# Nanobody variants against bacterial small ribosomal subunit protein uS15

Target, uS15: MSLTKEFKADVIKQFGASEKNTGKSEVQVALYTRRISDLTGHLQLHPKDKHSRRGLLMLVAKRKKMLNYVKNIDIDRYRKVIAELDLRK

Starting nanobody (both chains numbered sequentially): QLQLVESGGGLVQAGGSLRLSCTASGSLIRMGWFRQGPGKEREFVAYINWISLRTRYADSVKGRFTISRDNAKNTLYLQMNSLKSEDTAVYYCAARPLTSRKSADVWGKGTRVTVSS

Modelled complex:
């Protein structure tokens, strides 16, 4: 479940370019989201892969923590990233 | 540059099934299908977010159409089941590039679907 260099660069450009912060929380949320999606698809094909399932749970927790951080510091940034990634609860 | 190539349109009898394909060249965030029937305005059919894999459907096709993707081929599919004459339209693939900050979508040329009685 790897992300290509091109995809990562595009995500950084899309979610991070306005502030020139390569560690920007929205970039991390987008990258976590794609890894979660890829791992979810993997587990549909390999449902007994307990190592990957634990990894998925860790990624979901990391994304939730990052989203809560963004929500607490700037609700408008939070709403934008949720909308762009279609992460409505 | 993001480019879209559609295929899979044709003539099918009511109650039948058809699968449309759309292959994208480049990185994108959303990809979906729209359609335009004779004498009608273009309407939304379905889309998928390429990062989160969340999907949405127009009410008129919910339960009959299924949108899906093939990661390896960068290809979007629309499986259309239980087709009705009302589904007759030109179906357009549309995508939003990841590198665009604007709301401009990229559109394919369309593929015609005709559902006969």
């Amino acid at each position: 479940m790897s992300l290509t260099k091109e995809f990562k660069a595009d995500v950084i450009k899309q979610f991070g370019a306005s502030e020139k912060n390569t560690g920007k929380s929205e970039v991390q949320v987008a990258l976590y989201t794609r890894r979660i999606s890829d791992l979810t698809g993997h587990l549909q094909l390999h449902p007994k892969d307990k190592h990957s399932r634990r990894g998925l749970l860790m990624l979901v927790a990391k994304r939730k923590k990052m989203l809560n951080y963004v929500k607490n510091i700037d609700i408008d940034r939070y709403r934008k990233v949720i909308a762009e990634l279609d992460l409505r609860k | 540059q993001l480019q879209l190539v559609e295929s899979g349109g044709g003539l099918v009898q009511a109650g039948g099934s058809l699968r449309l394909s759309c292959t994208a060249s480049g990185s994108l965030i959303r990809m979906g299908w729209f359609r335009q029937g004779p004498g009608k305005e273009r309407e939304f059919v379905a889309y998928i977010n390429w990062i989160s894999l969340r999907t949405r459907y127009a009410d008129s096709v919910k339960g009959r159409f299924t949108i899906s993707r093939d990661n390896a081929k960068n290809t979007l599919y629309l499986q259309m089941n239980s087709l009705k004459s009302e589904d007759t339209a030109v179906y357009y693939c549309a995508a939003r590039p990841l590198t665009s900050r604007k709301s401009a979508d990229v559109w394919g040329k369309g593929t015609r679907v005709t559902v006969s009685s």

All structures and effects on binding described here are computed rather than measured.

## Arg101Leu

Binder Arg101 starts near the like-charged target Lys80. With leucine there, predicted affinity is essentially unchanged, and the starting design remains the incumbent. Leu101 only grazes target Gln14, and any repulsion removed seems to matter little.

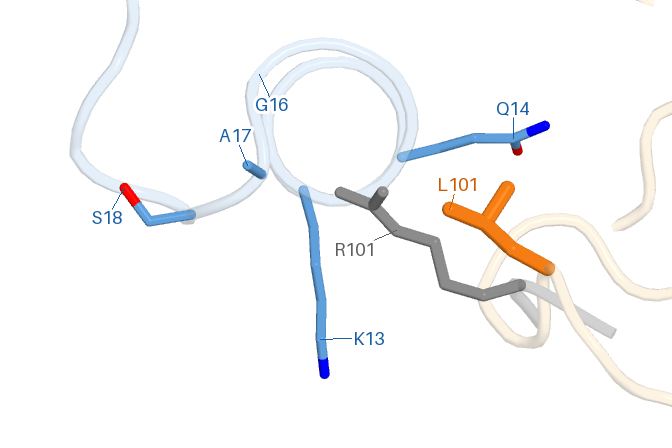
Arg101Leu near target Gln14 and Ala17, with the old side chain gray, the new one orange and target residues blue. In every panel, a dashed line is a polar contact in that particular model; the discussion ignores those that don't recur across predictions.

## Asn49Phe and Arg56Tyr

Binder Asn49 hydrogen-bonds to target Asp86 and the Glu84 backbone while resting against Leu85 and Asp86; binder Arg56 forms a salt bridge with Asp86. Making both aromatic is predicted to impair binding severely. No reliable pose emerges, and the contributions of the mutations cannot be separated.

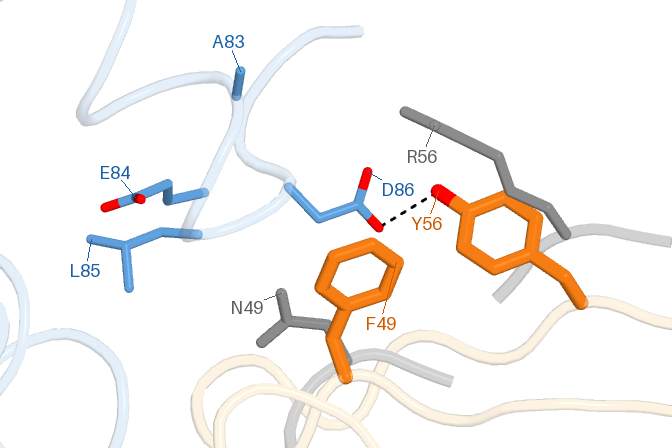
Asn49Phe and Arg56Tyr with target Ala83 to Asp86.

## Ile29Leu

Binder Ile29 lies against target Phe15 and Glu84. The leucine variant is a better predicted binder and becomes the incumbent. Leu29 merely brushes target Gln14 and Glu84, so its contacts do not explain the gain.

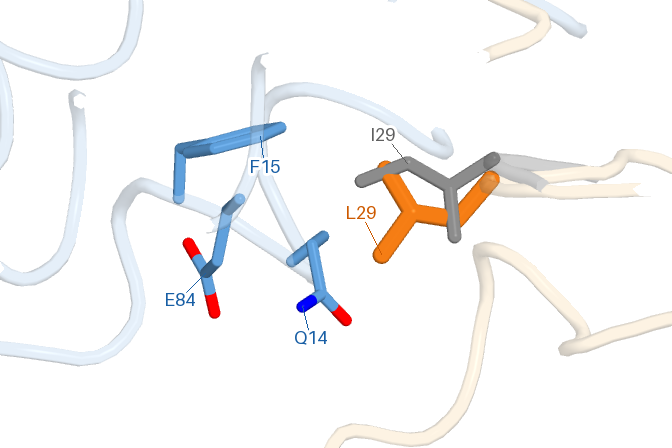
Ile29Leu with target Gln14, Phe15 and Glu84.

## Arg101Pro

In the incumbent, Arg101 rests on target Ala17. Proline leaves predicted binding about the same and is not kept. It makes no persistent contact, suggesting that the Ala17 contact is dispensable.

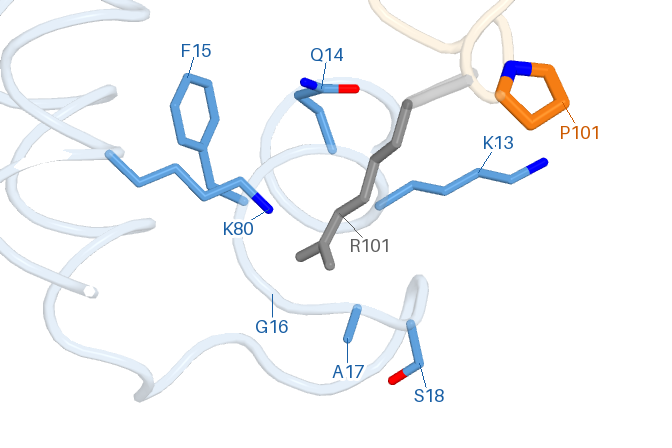
Arg101Pro near target Gln14, Ala17 and Lys80.

## Arg56Tyr

Binder Arg56 pairs with target Asp86 and also lies near the positive target Arg88. With tyrosine as the only change, predicted affinity is lower. The ring touches Asp86 but carries no charge, so losing the salt bridge probably outweighs any relief of repulsion.

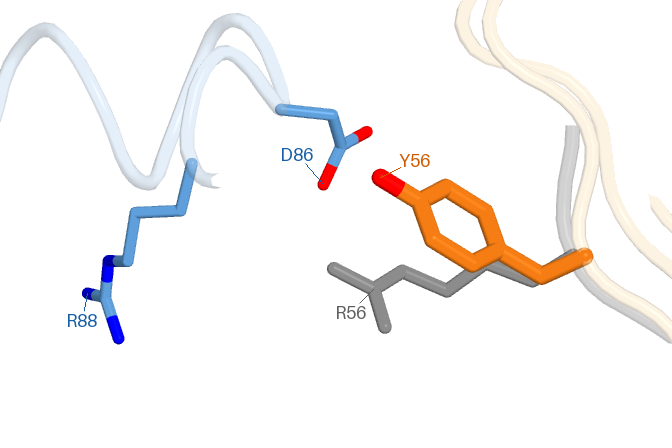
Arg56Tyr with target Asp86 and Arg88.

## Arg30Tyr

Binder Arg30 hydrogen-bonds to the target Ala83 backbone, contacts Glu84 and forms a salt bridge with Asp86. Tyrosine is expected to reduce affinity. It finds no lasting contact, and binder Asn49 loses its hydrogen bond to Asp86, suggesting that arginine also supports neighboring interactions.

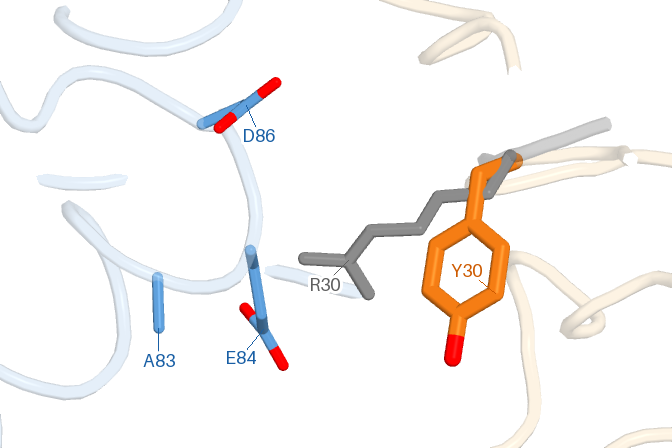
Arg30Tyr with target Ala83, Glu84 and Asp86.

## Arg54Lys

Binder Arg54 lies against target Asp86 and hydrogen-bonds to its backbone. Lysine gives similar predicted affinity, so the incumbent stands. The packing survives without the hydrogen bond, which appears to contribute little.

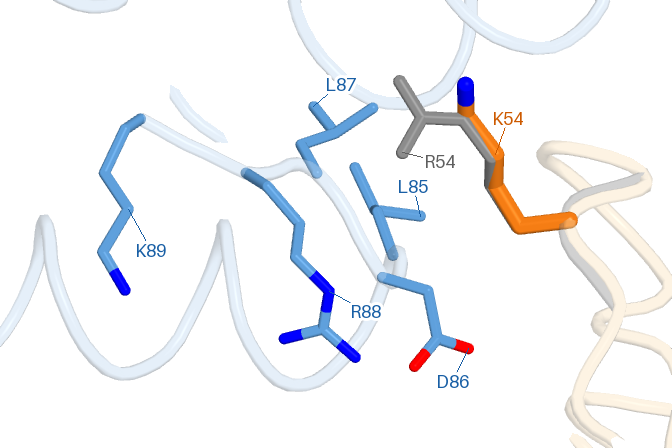
Arg54Lys with target Leu85 to Lys89.

## Ser52Gly

Binder Ser52 hydrogen-bonds through its backbone to target Ser37 and through its hydroxyl to the target Leu85 backbone. Glycine brings a large predicted loss, and the complex can no longer be modelled with confidence. Removing the hydroxyl and loosening the backbone may undo a link between the target's helical segments.

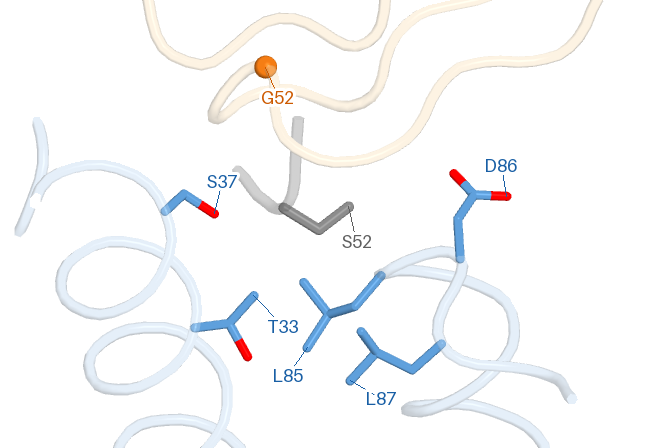
Ser52Gly superimposed on the incumbent's pose, with target Ser37, Leu85 and Asp86.

## Asn49Ile and Arg54Ile

Binder Asn49 and Arg54 both hydrogen-bond to target Asp86, at its side chain and backbone respectively. With isoleucine at both, predicted affinity is far lower and the binding mode is uncertain. Because position 54 accepts lysine, loss of the Asn49 amide is the likelier cause, although this variant does not isolate it.

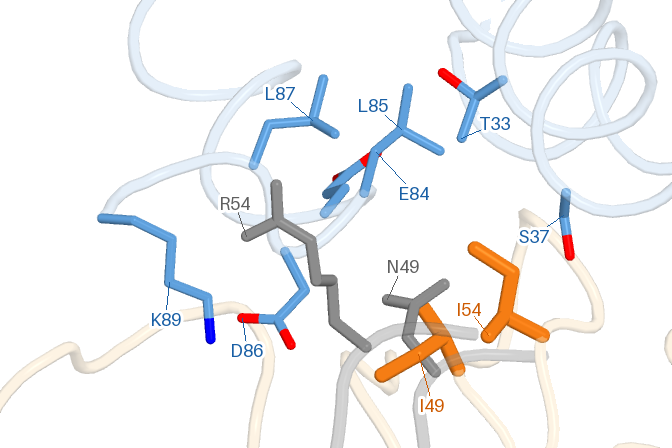
Asn49Ile and Arg54Ile with target Ser37 and Glu84 to Leu87.

## Leu28Thr and Lys102Gly

Neither Leu28 nor Lys102 of the binder contacts the target consistently. Replacing them with threonine and glycine is predicted to improve binding, and both mutations join Ile29Leu in the incumbent. Thr28 skims target Phe7, while Gly102 makes no regular contact.

Elsewhere, binder Ser27 and Leu29 now pack against target Phe7 and Glu84 respectively. The binder's backbone gains a hydrogen bond from Trp50 to target Arg34 and loses that from Ile51 to target Ser37. The benefit may come from resettled loops and cannot be assigned to either mutation.

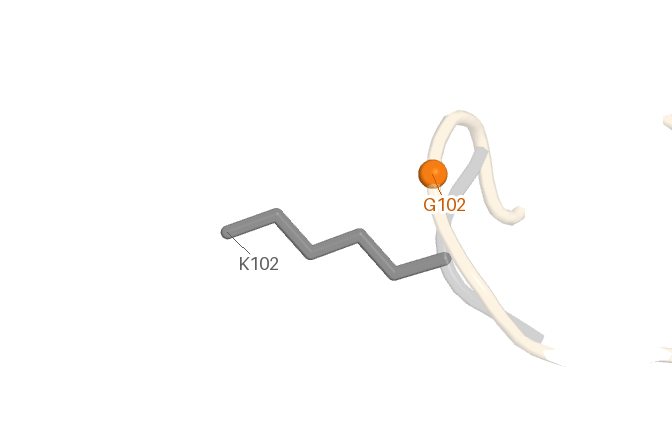
Lys102Gly, with no target residue near enough to draw.

## Tyr47Glu and Arg101Tyr

Binder Tyr47 packs against and hydrogen-bonds to target Asp86. Binder Arg101 now hydrogen-bonds with target Gln14, touches Lys80 and forms a salt bridge with Glu84. The variant with Glu47 and Tyr101 is a poorer predicted binder. Glu47 puts a negative charge beside Asp86 and Tyr101 disengages from the target; either could contribute.

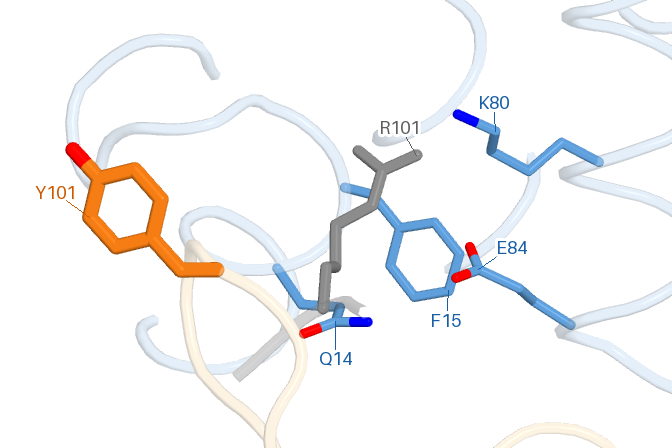
Arg101Tyr with target Gln14, Phe15, Lys80 and Glu84.

## Tyr47Arg and Ile51Asn

Binder Tyr47 engages target Asp86, while binder Ile51 nestles among target Val11, Phe15, Ala30, Thr33, Arg34 and Leu85. Arginine and asparagine at these positions are expected to reduce affinity sharply. The variant has no dependable pose. A polar amide plausibly suits the largely hydrophobic pocket poorly, though losing Tyr47 may also matter.

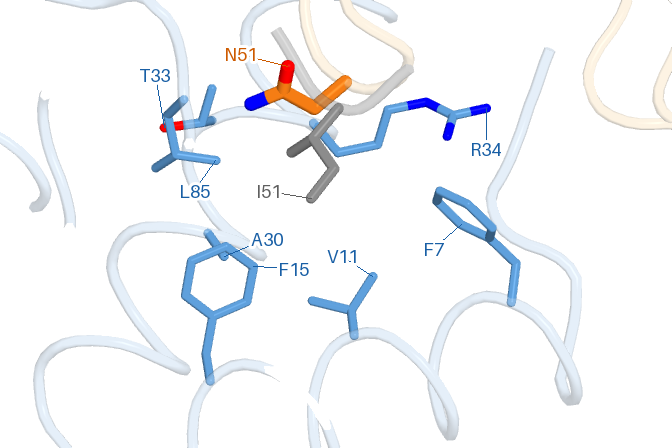
Ile51Asn superimposed on the incumbent's pose, with target Val11, Phe15, Arg34 and Leu85.

## Arg54Asn

Binder Arg54 still contacts target Asp86 and its backbone. Asparagine makes little difference to predicted binding and is not carried forward. The shorter, neutral residue keeps the backbone hydrogen bond, suggesting that positive charge is unnecessary here.

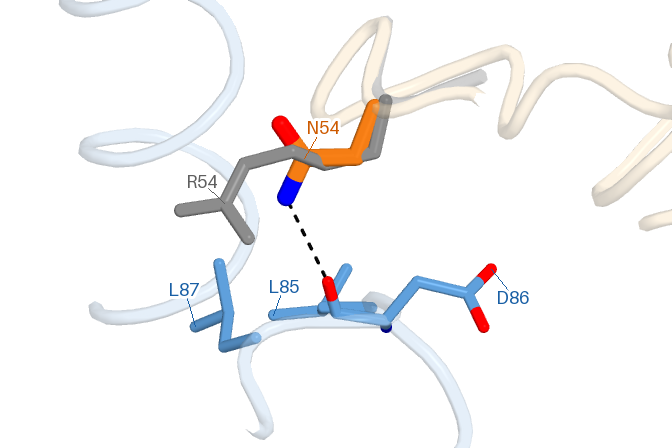
Arg54Asn with target Leu85, Asp86 and Leu87.

## Leu53Gly

Binder Leu53 leans on target Ser37. Glycine yields a predicted gain and enters the incumbent. Gly53 scarcely reaches Ser37, but binder Arg69 now hydrogen-bonds to it, while binder Arg101 loses its salt bridge to target Glu84 and its proximity to Lys80. Removing the bulky side chain may give Ser37 access to a polar partner or let the loop turn more easily.

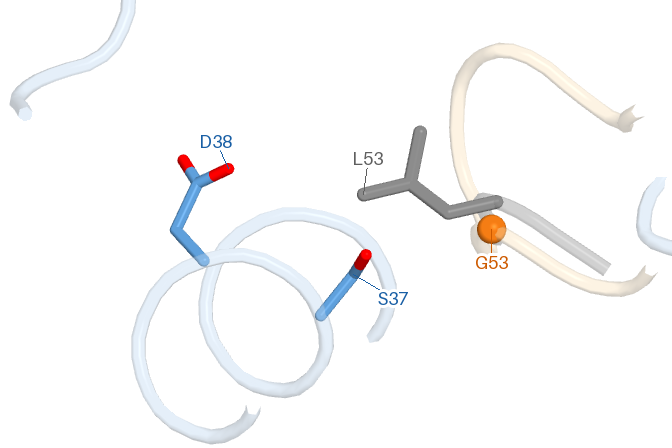
Leu53Gly with target Ser37 and Asp38.

## Asn49Tyr

Binder Asn49 retains its hydrogen bonds to target Asp86 and the Glu84 backbone. Tyrosine alone makes a much poorer predicted binder, which cannot be placed confidently on the target. The site probably needs a compact polar side chain, consistent with the variants containing Phe49 or Ile49.

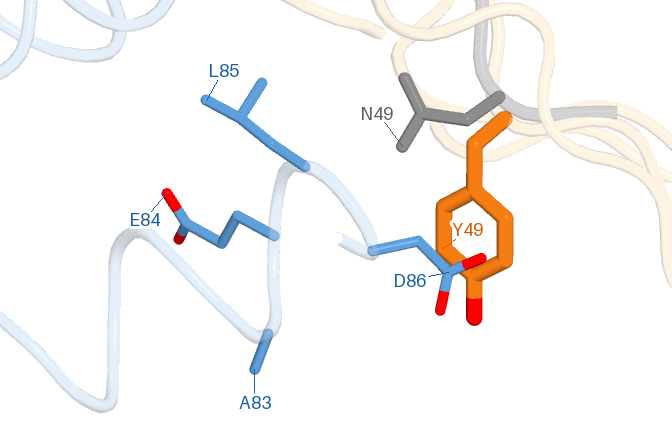
Asn49Tyr with target Ala83 to Asp86.

## Arg54Tyr

Tyrosine replaces binder Arg54, which packs against target Asp86 and bonds to its backbone. Predicted affinity is comparable, and the incumbent is retained. Like lysine, tyrosine keeps only the packing, again pointing to a permissive position.

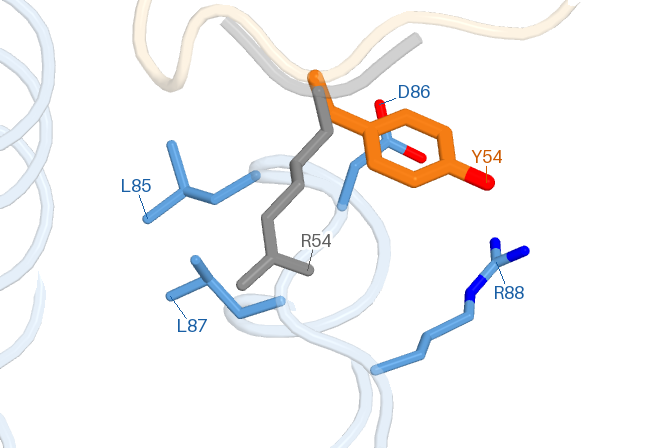
Arg54Tyr with target Leu85 to Arg88.

## Arg30Glu and Tyr47Thr

Binder Arg30 bonds to the target backbone at Ala83 and Glu84 and pairs with Asp86, which binder Tyr47 also engages. Glutamate and threonine together cause a large predicted loss. Glu30 sits near the like-charged Asp86, Thr47 has no stable contact, and binder Asn49 loses its bond to Asp86. Disrupting this network likely outweighs contacts gained elsewhere, including a renewed salt bridge from binder Arg56 to Asp86.

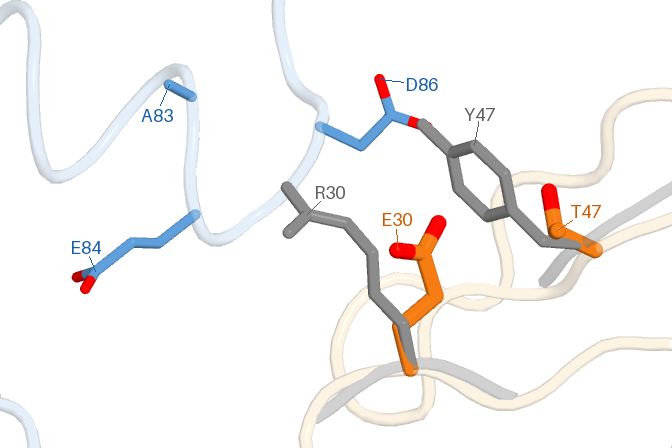
Arg30Glu and Tyr47Thr with target Ala83, Glu84 and Asp86.

## Ile51Val

Binder Ile51 now contacts target Phe7, Val11, Phe15, Thr33, Arg34 and Leu85. Shortening it to valine is predicted to impair binding. Only Arg34 and Leu85 remain in contact, suggesting that the pocket rewards reach as well as hydrophobicity.

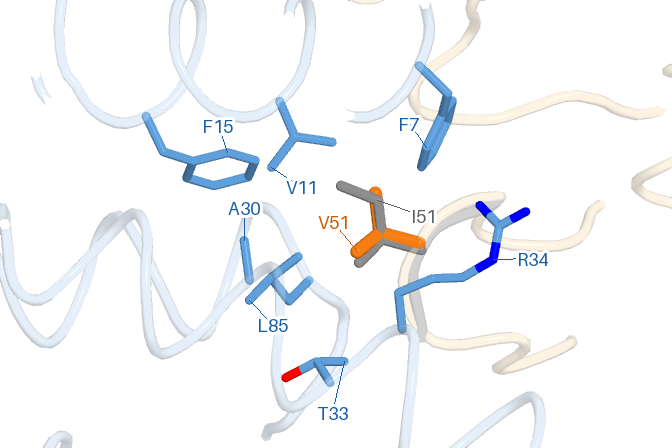
Ile51Val with target Phe7, Val11, Phe15, Arg34 and Leu85.

## Asn49Phe and Ser52Gly

Binder Asn49 hydrogen-bonds to target Glu84 and Asp86, and binder Ser52 to target Ser37 and Leu85. With phenylalanine and glycine in their places, predicted affinity is far lower. No trustworthy pose results, as with Ser52Gly or Asn49Tyr alone, so both mutations may be disruptive.

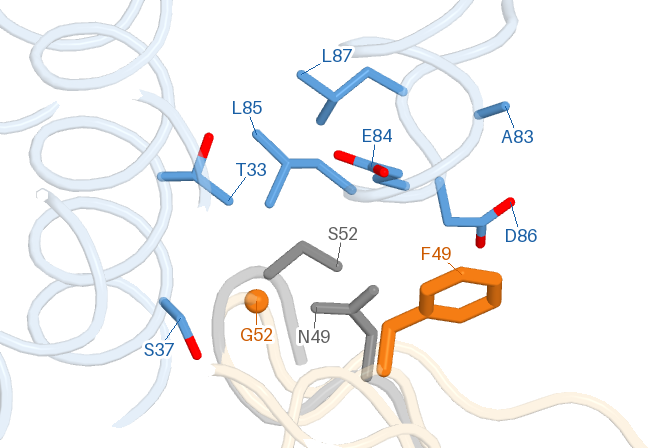
Asn49Phe and Ser52Gly with target Ser37 and Ala83 to Leu87.

## Ile29Leu, Leu28Thr, Lys102Gly and Leu53Gly combined

The best design carries these four mutations. It is a far better predicted binder than the starting nanobody, and its interface is modelled with confidence.

Final nanobody: QLQLVESGGGLVQAGGSLRLSCTASGSTLRMGWFRQGPGKEREFVAYINWISGRTRYADSVKGRFTISRDNAKNTLYLQMNSLKSEDTAVYYCAARPLTSRGSADVWGKGTRVTVSS

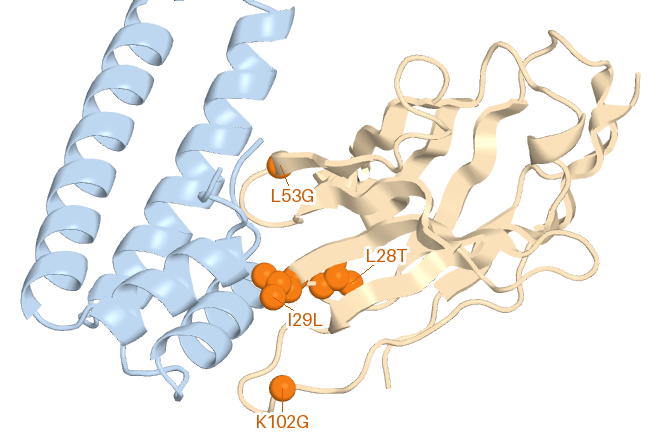
The final complex, with the target pale blue, the binder pale orange and side chains that differ from the start as orange spheres.

The predictions favor a binder that surrounds target Asp86 and the preceding backbone with complementary polar groups: a positive arginine at binder position 30, a compact amide at 49 and a small hydroxyl at 52. Binder Tyr47 belongs to this network, though it is changed only in double variants. Arginine is preferred to tyrosine at 56, although its salt bridge does not persist in the final model. Alongside, position 51 needs a hydrophobic side chain with the reach of isoleucine to fill the pocket lined by target Phe7, Val11, Phe15 and Leu85. Binder Ser27, Trp50 and Leu98 also cover target Phe7, but their importance is untested.

Around this core, the models prefer leucine at 29, glycine at 53 and Thr28 together with Gly102. Position 54 accepts varied side chains, as does 101 in the earlier backgrounds. The changes to avoid are aromatic or aliphatic replacements at 49, glycine at 52, a shorter residue at 51 and, on the evidence of double variants, a polar residue at 51 or acidic residues facing target Asp86.